Tuning a minibinder against an antitoxin domain

The target, an antitoxin Xre/MbcA/ParS-like toxin-binding domain-containing protein from Cytophagales: MATISQPPAQGSSPASARRRVTQPAGPAKTAYQPQRATSFAIIEQAQKGVPTQQVDQLAELLGISFKEMAIVLQVAERTLHRFRSEGQLDQQTSERLLLLENLTAHGLLVFDGRAEALADWLRYPLRELKGQAPLQWLNTISGFSLVDDVLTRIEYGVYS

The starting binder, 63 residues long: MEYEEKLEKVFEEAKEKAKTKEEKKKLARKLMFLAFYFIEENPGLAKLIIRFANSLEDEVEAQ

The site combined the target's hydrophobic Phe111, Trp121, Tyr124 and Ile154 with its charged Asp120 and two polar loop segments, one carrying Asp112 and Arg114, the other Arg127 and Glu128. The binder met it with its second and third helices. Every structure here, and every gain, loss or tie, was computed rather than measured. Each mutant was built from the best design so far, the working design, and compared with it. All mutations were in the binder.

The first mutant had lysine in place of Arg29, a second-helix residue that formed a salt bridge with the target's Asp120. Predicted binding was essentially unchanged, and the mutation was not kept. Lysine held that bridge and also reached the target's Glu116, suggesting that either positive side chain would serve.

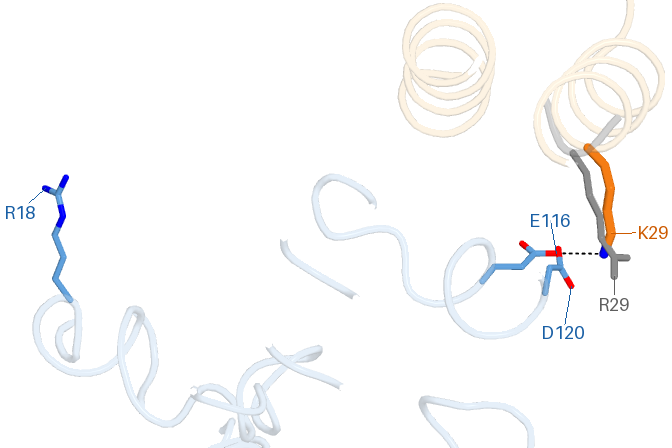
Lysine in place of Arg29 near the target's Glu116 and Asp120, with the old side chain gray, the new one orange and target residues blue. The close-ups each come from a single predicted structure, whose polar contacts are dashed; the discussion ignores those that don't recur across predictions.

One turn along the helix, glutamate went in place of Phe33, which lay against the target's Asp120 and Tyr124. The modelled interaction got weaker, and the binder had no reliable placement. Trading an aromatic ring for a negative charge beside an aspartate probably cost packing and added repulsion.

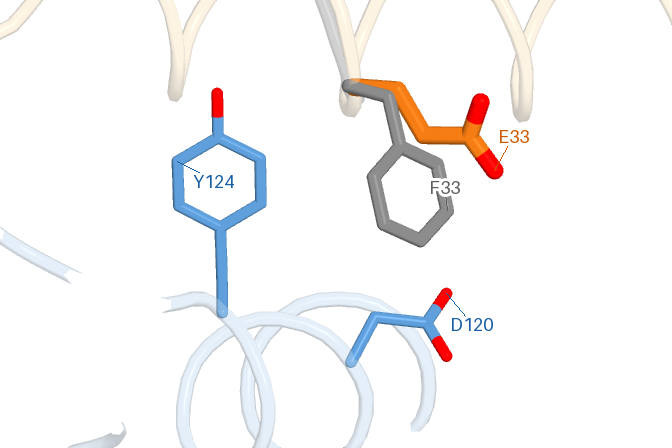
Glutamate in place of Phe33, overlaid on the earlier pose beside the target's Asp120 and Tyr124.

The next mutant combined tyrosine in place of Phe36, alanine in place of Tyr37 and arginine in place of Glu57. Phe36 nestled among the target's Phe111, Asp120, Trp121 and Tyr124, while Tyr37 only grazed that tyrosine. Glu57, on the third helix, sat near the target's like-charged Glu116. Predicted binding was greatly reduced, with no trustworthy pose. An extra hydroxyl may have fitted poorly among the rings, but the mutations could not be judged separately.

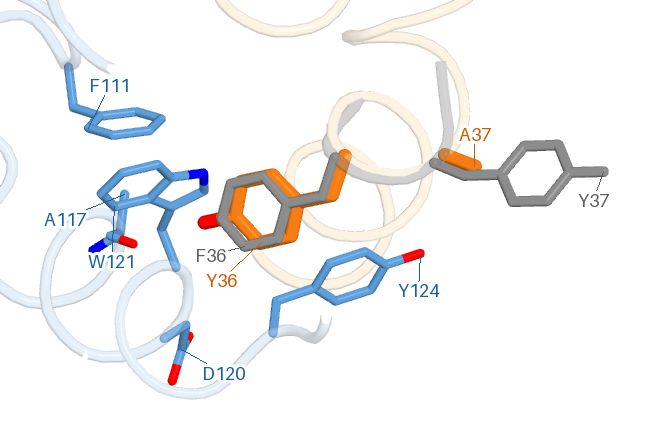
Tyrosine in place of Phe36 and alanine in place of Tyr37, overlaid on the earlier pose near the target's Phe111, Trp121 and Tyr124.

Tyrosine was then tried in place of Glu40. This second-helix glutamate rested on the target's Leu126, Arg127 and Glu128 and hydrogen-bonded to the backbone of the latter two, despite sharing Glu128's charge. Predicted binding was reduced. Tyrosine touched only Glu128, so the lost hydrogen bonds apparently mattered more than any relief from repulsion. A carboxylate is a good partner for a loop's exposed backbone NH groups.

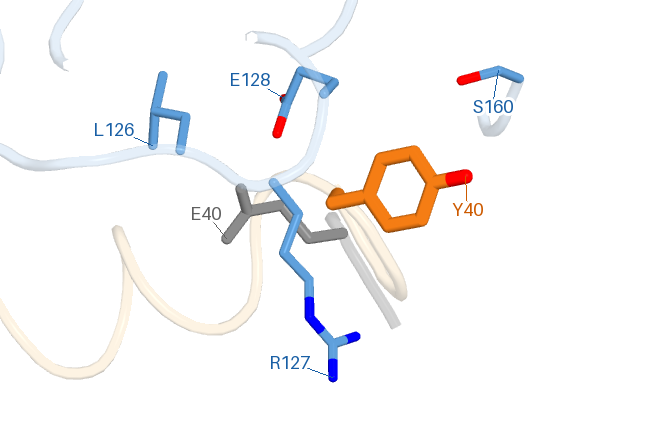
Tyrosine in place of Glu40, with the target's Leu126, Arg127 and Glu128.

Another mutant carried lysine in place of Ala28, glycine in place of Pro43 and isoleucine in place of Glu57. Ala28 had no lasting target contact, Pro43 touched the target's Gly157 from the third helix, and Glu57 lay near its Glu116. The modelled interaction got much weaker, and the pose became uncertain. Swapping rigid proline for flexible glycine might have loosened the binder, though either companion mutation could have contributed.

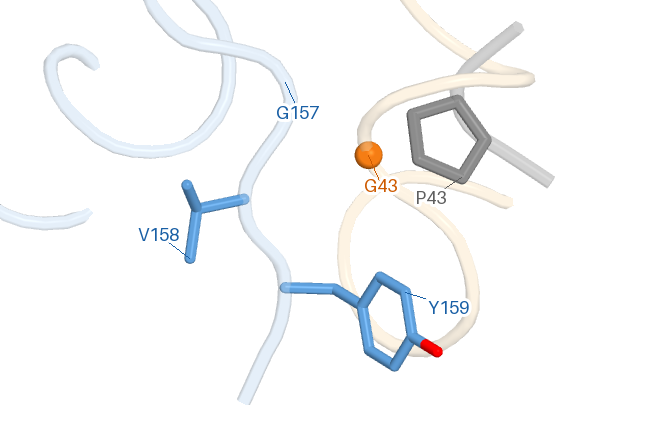
Glycine in place of Pro43, near the target's Gly157, Val158 and Tyr159.

Glycine in place of Phe33 removed the side chain that covered the target's Asp120 and Tyr124. Predicted binding was sharply reduced, leaving no dependable pose. Since glutamate had also hurt, the missing ring was the likely common cause, and glycine's tendency to destabilize helices may have deepened the loss.

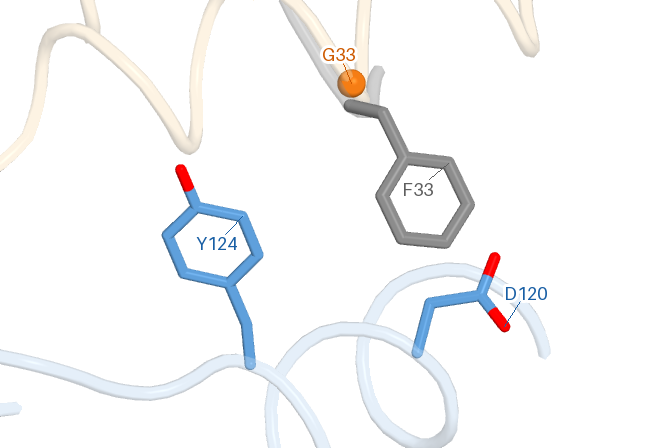
Glycine in place of Phe33, with the target's Asp120 and Tyr124.

On the third helix, tyrosine went in place of Asp58, a salt-bridge partner of the target's Arg114. The modelled interaction stayed about as strong, and the working design kept its aspartate. Tyrosine leaned on Arg114 and hydrogen-bonded to the backbone of the target's Asp112, plausibly making up for the lost bridge.

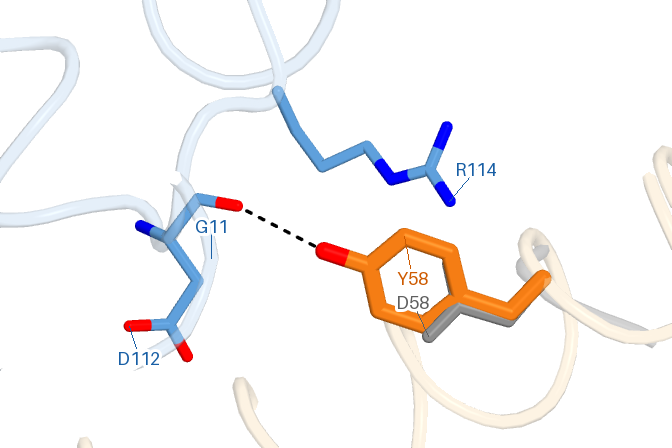
Tyrosine in place of Asp58 near the target's Asp112 and Arg114, with the earlier binder overlaid on the new pose.

Next came arginine in place of Phe33, tyrosine in place of Glu40 and valine in place of Asn54. Phe33 covered the target's Asp120 and Tyr124, and Glu40 held its Arg127 loop. Asn54, on the third helix, hydrogen-bonded to the target's Asp112 and made a backbone hydrogen bond with its Arg114. Predicted binding was far lower, and no clear pose emerged. Tyrosine at 40 had already hurt alone, and losing an aromatic ring and a polar side chain probably compounded that.

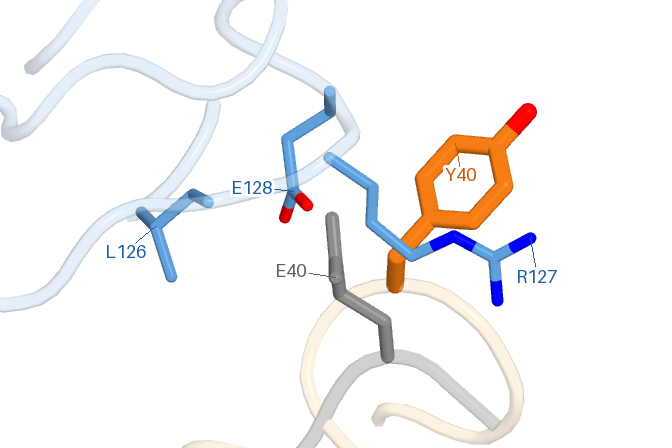
Tyrosine in place of Glu40, beside the target's Leu126, Arg127 and Glu128.

Serine in place of Asn54 shortened the side chain facing the target's Asp112 and Arg114. The modelled interaction got much stronger, and this became the working design. Serine hydrogen-bonded to both residues, sat snugly against Asp112 and retained the backbone bond with Arg114, while the binder's Glu57 now pressed on that arginine. A smaller polar group seemed to let the helix settle against the loop.

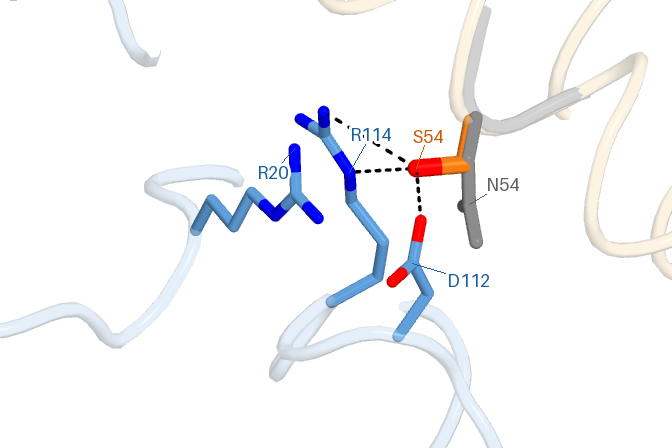
Serine in place of Asn54 near the target's Asp112 and Arg114, with the earlier binder overlaid on the new pose.

Valine was put in place of Phe36, the ring lodged among the target's Phe111, Asp120, Trp121 and Tyr124. Predicted binding was heavily reduced, and the binder could not be placed with confidence. Valine is hydrophobic, but it was probably too short to fill this aromatic hollow.

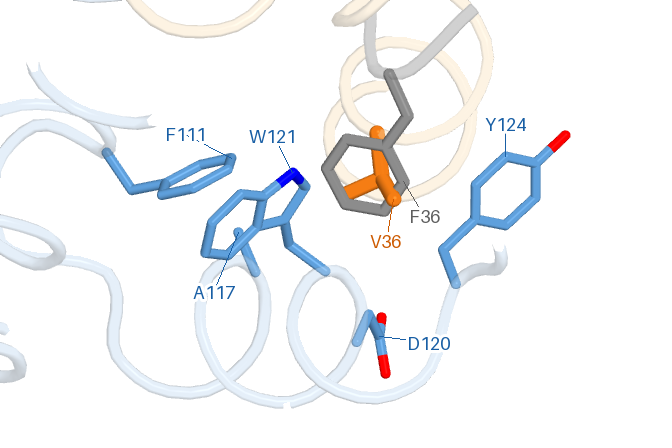
Valine in place of Phe36, among the target's Phe111, Asp120, Trp121 and Tyr124.

Near the binder's C-terminus, one mutant had lysine in place of Glu57, glutamine in place of Glu59 and valine in place of Glu61. Glu57 rested on the target's Arg114, Glu61 formed a salt bridge with it, and Glu59 had no regular partner. The modelled interaction got far weaker. Lysine bridged to the target's Glu116, but glutamine and valine made no steady contact. The pose shifted, costing Ser54 its backbone bond with Arg114 and Glu40 its packing on the target's Glu128. Stripping negative charge from around Arg114 was a likely cause.

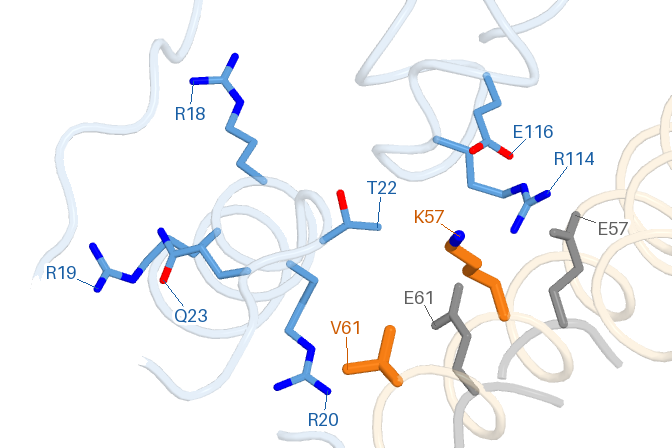
Lysine in place of Glu57 and valine in place of Glu61, near the target's Arg114 and Glu116.

The following mutant brought together serine in place of Glu2, lysine in place of Arg29 and tyrosine in place of Phe33. Glu2 lay in a loop with no stable target contact, Arg29 paired with the target's Asp120, and Phe33 covered its Asp120 and Tyr124. Predicted binding was improved, and all three mutations entered the working design. Each new residue behaved much like its predecessor, but the pose moved, pressing Ser54 against the target's Arg114 and lifting Pro43 off its Tyr159. These contacts did not clearly explain the gain, and no single mutation could be credited.

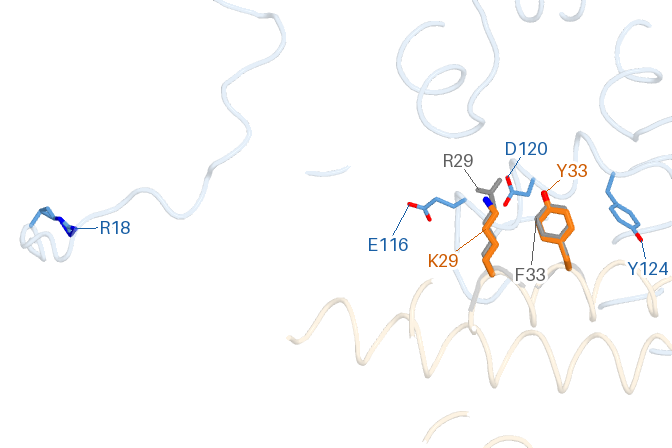
Tyrosine in place of Phe33 and lysine in place of Arg29, with the target's Asp120 and Tyr124.

Methionine in place of Glu61 altered a residue salt-bridged to the target's Arg114. The modelled interaction got weaker. Methionine found no lasting partner, so, unlike tyrosine at 58, it apparently gave nothing back for the lost charge.

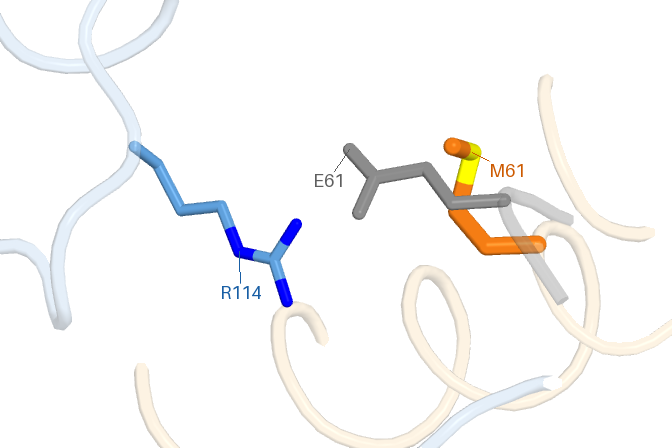
Methionine in place of Glu61, near the target's Arg114.

Back on the second helix came methionine in place of Lys29, leucine in place of Phe36 and asparagine in place of Glu40. Lys29 paired with the target's Asp120 and Phe36 filled the aromatic hollow. Glu40 held the target's loop backbone and by now also bridged to its Arg127. Predicted binding was greatly reduced, without a credible pose. Both charges and the ring had gone together, so their shares of the loss were unclear.

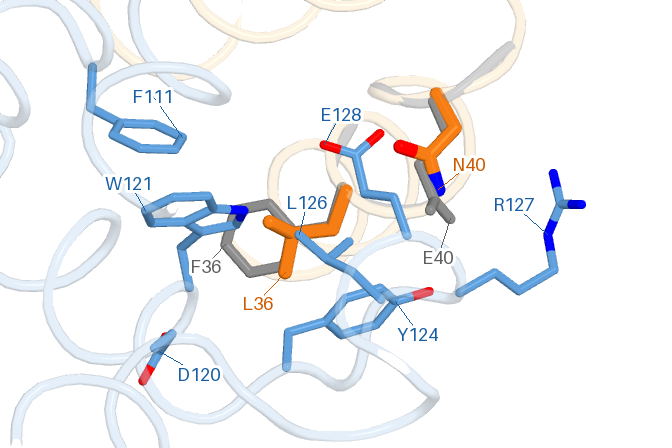
Asparagine in place of Glu40 and leucine in place of Phe36, overlaid on the earlier pose near the target's Phe111, Trp121, Arg127 and Glu128.

A further mutant had lysine in place of Glu40, glycine in place of Glu41 and histidine in place of Ser54. Both glutamates formed salt bridges with the target's Arg127, and Ser54 fitted against its Asp112 and Arg114. The modelled interaction got much weaker, and the binder's position was unresolved. Lysine may have repelled Arg127, and histidine may have crowded the other loop.

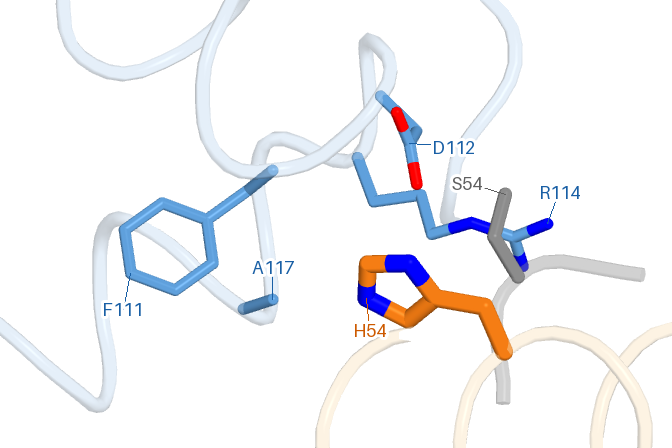
Histidine in place of Ser54, beside the target's Asp112 and Arg114.

Phenylalanine in place of Tyr33 was combined with glutamate in place of Ser54 and serine in place of Glu57. Tyr33 lay on the target's Asp120 and Tyr124, Ser54 bonded to its Asp112 and Arg114, and Glu57 bridged to that arginine. Predicted binding was steeply reduced, with no convincing pose. Phenylalanine had served in earlier working designs, so suspicion fell on the larger, negative residue beside Asp112 and on the lost bridge.

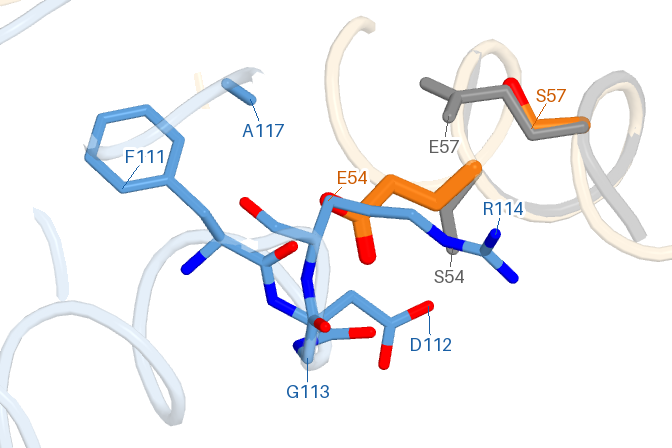
Glutamate in place of Ser54 and serine in place of Glu57, overlaid on the earlier pose near the target's Asp112 and Arg114.

The best design overall carried Ser2, Lys29, Tyr33 and Ser54. Its interface was modelled with confidence, and its predicted binding was much improved over the start.

Its sequence: MSYEEKLEKVFEEAKEKAKTKEEKKKLAKKLMYLAFYFIEENPGLAKLIIRFASSLEDEVEAQ

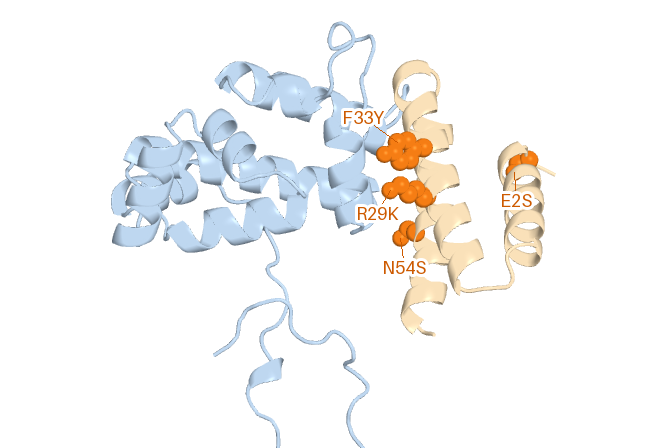
The final complex, with the target pale blue, the binder pale orange and the side chains that differ from the start as orange spheres.

The predictions favored an aromatic center: phenylalanine at binder position 36, in the hollow by the target's Phe111 and Trp121, and phenylalanine or tyrosine at 33, over its Tyr124. The binder's Met32, Ile39 and Ile50 added hydrophobic packing, though they were never varied.

Around that center, the models preferred lysine or arginine at 29 for the target's Asp120, glutamate at 40 for the loop carrying its Arg127, and a small, polar serine at 54 between its Asp112 and Arg114. Glutamate at 61 helped hold Arg114, those at 41 and 57 made salt bridges but were never changed alone, and 58 accepted aspartate or tyrosine. The predictions argued against losing the ring at 33 or 36 and against giving up the carboxylate at 40 or 61. Less directly, they also disfavored bulk at 54.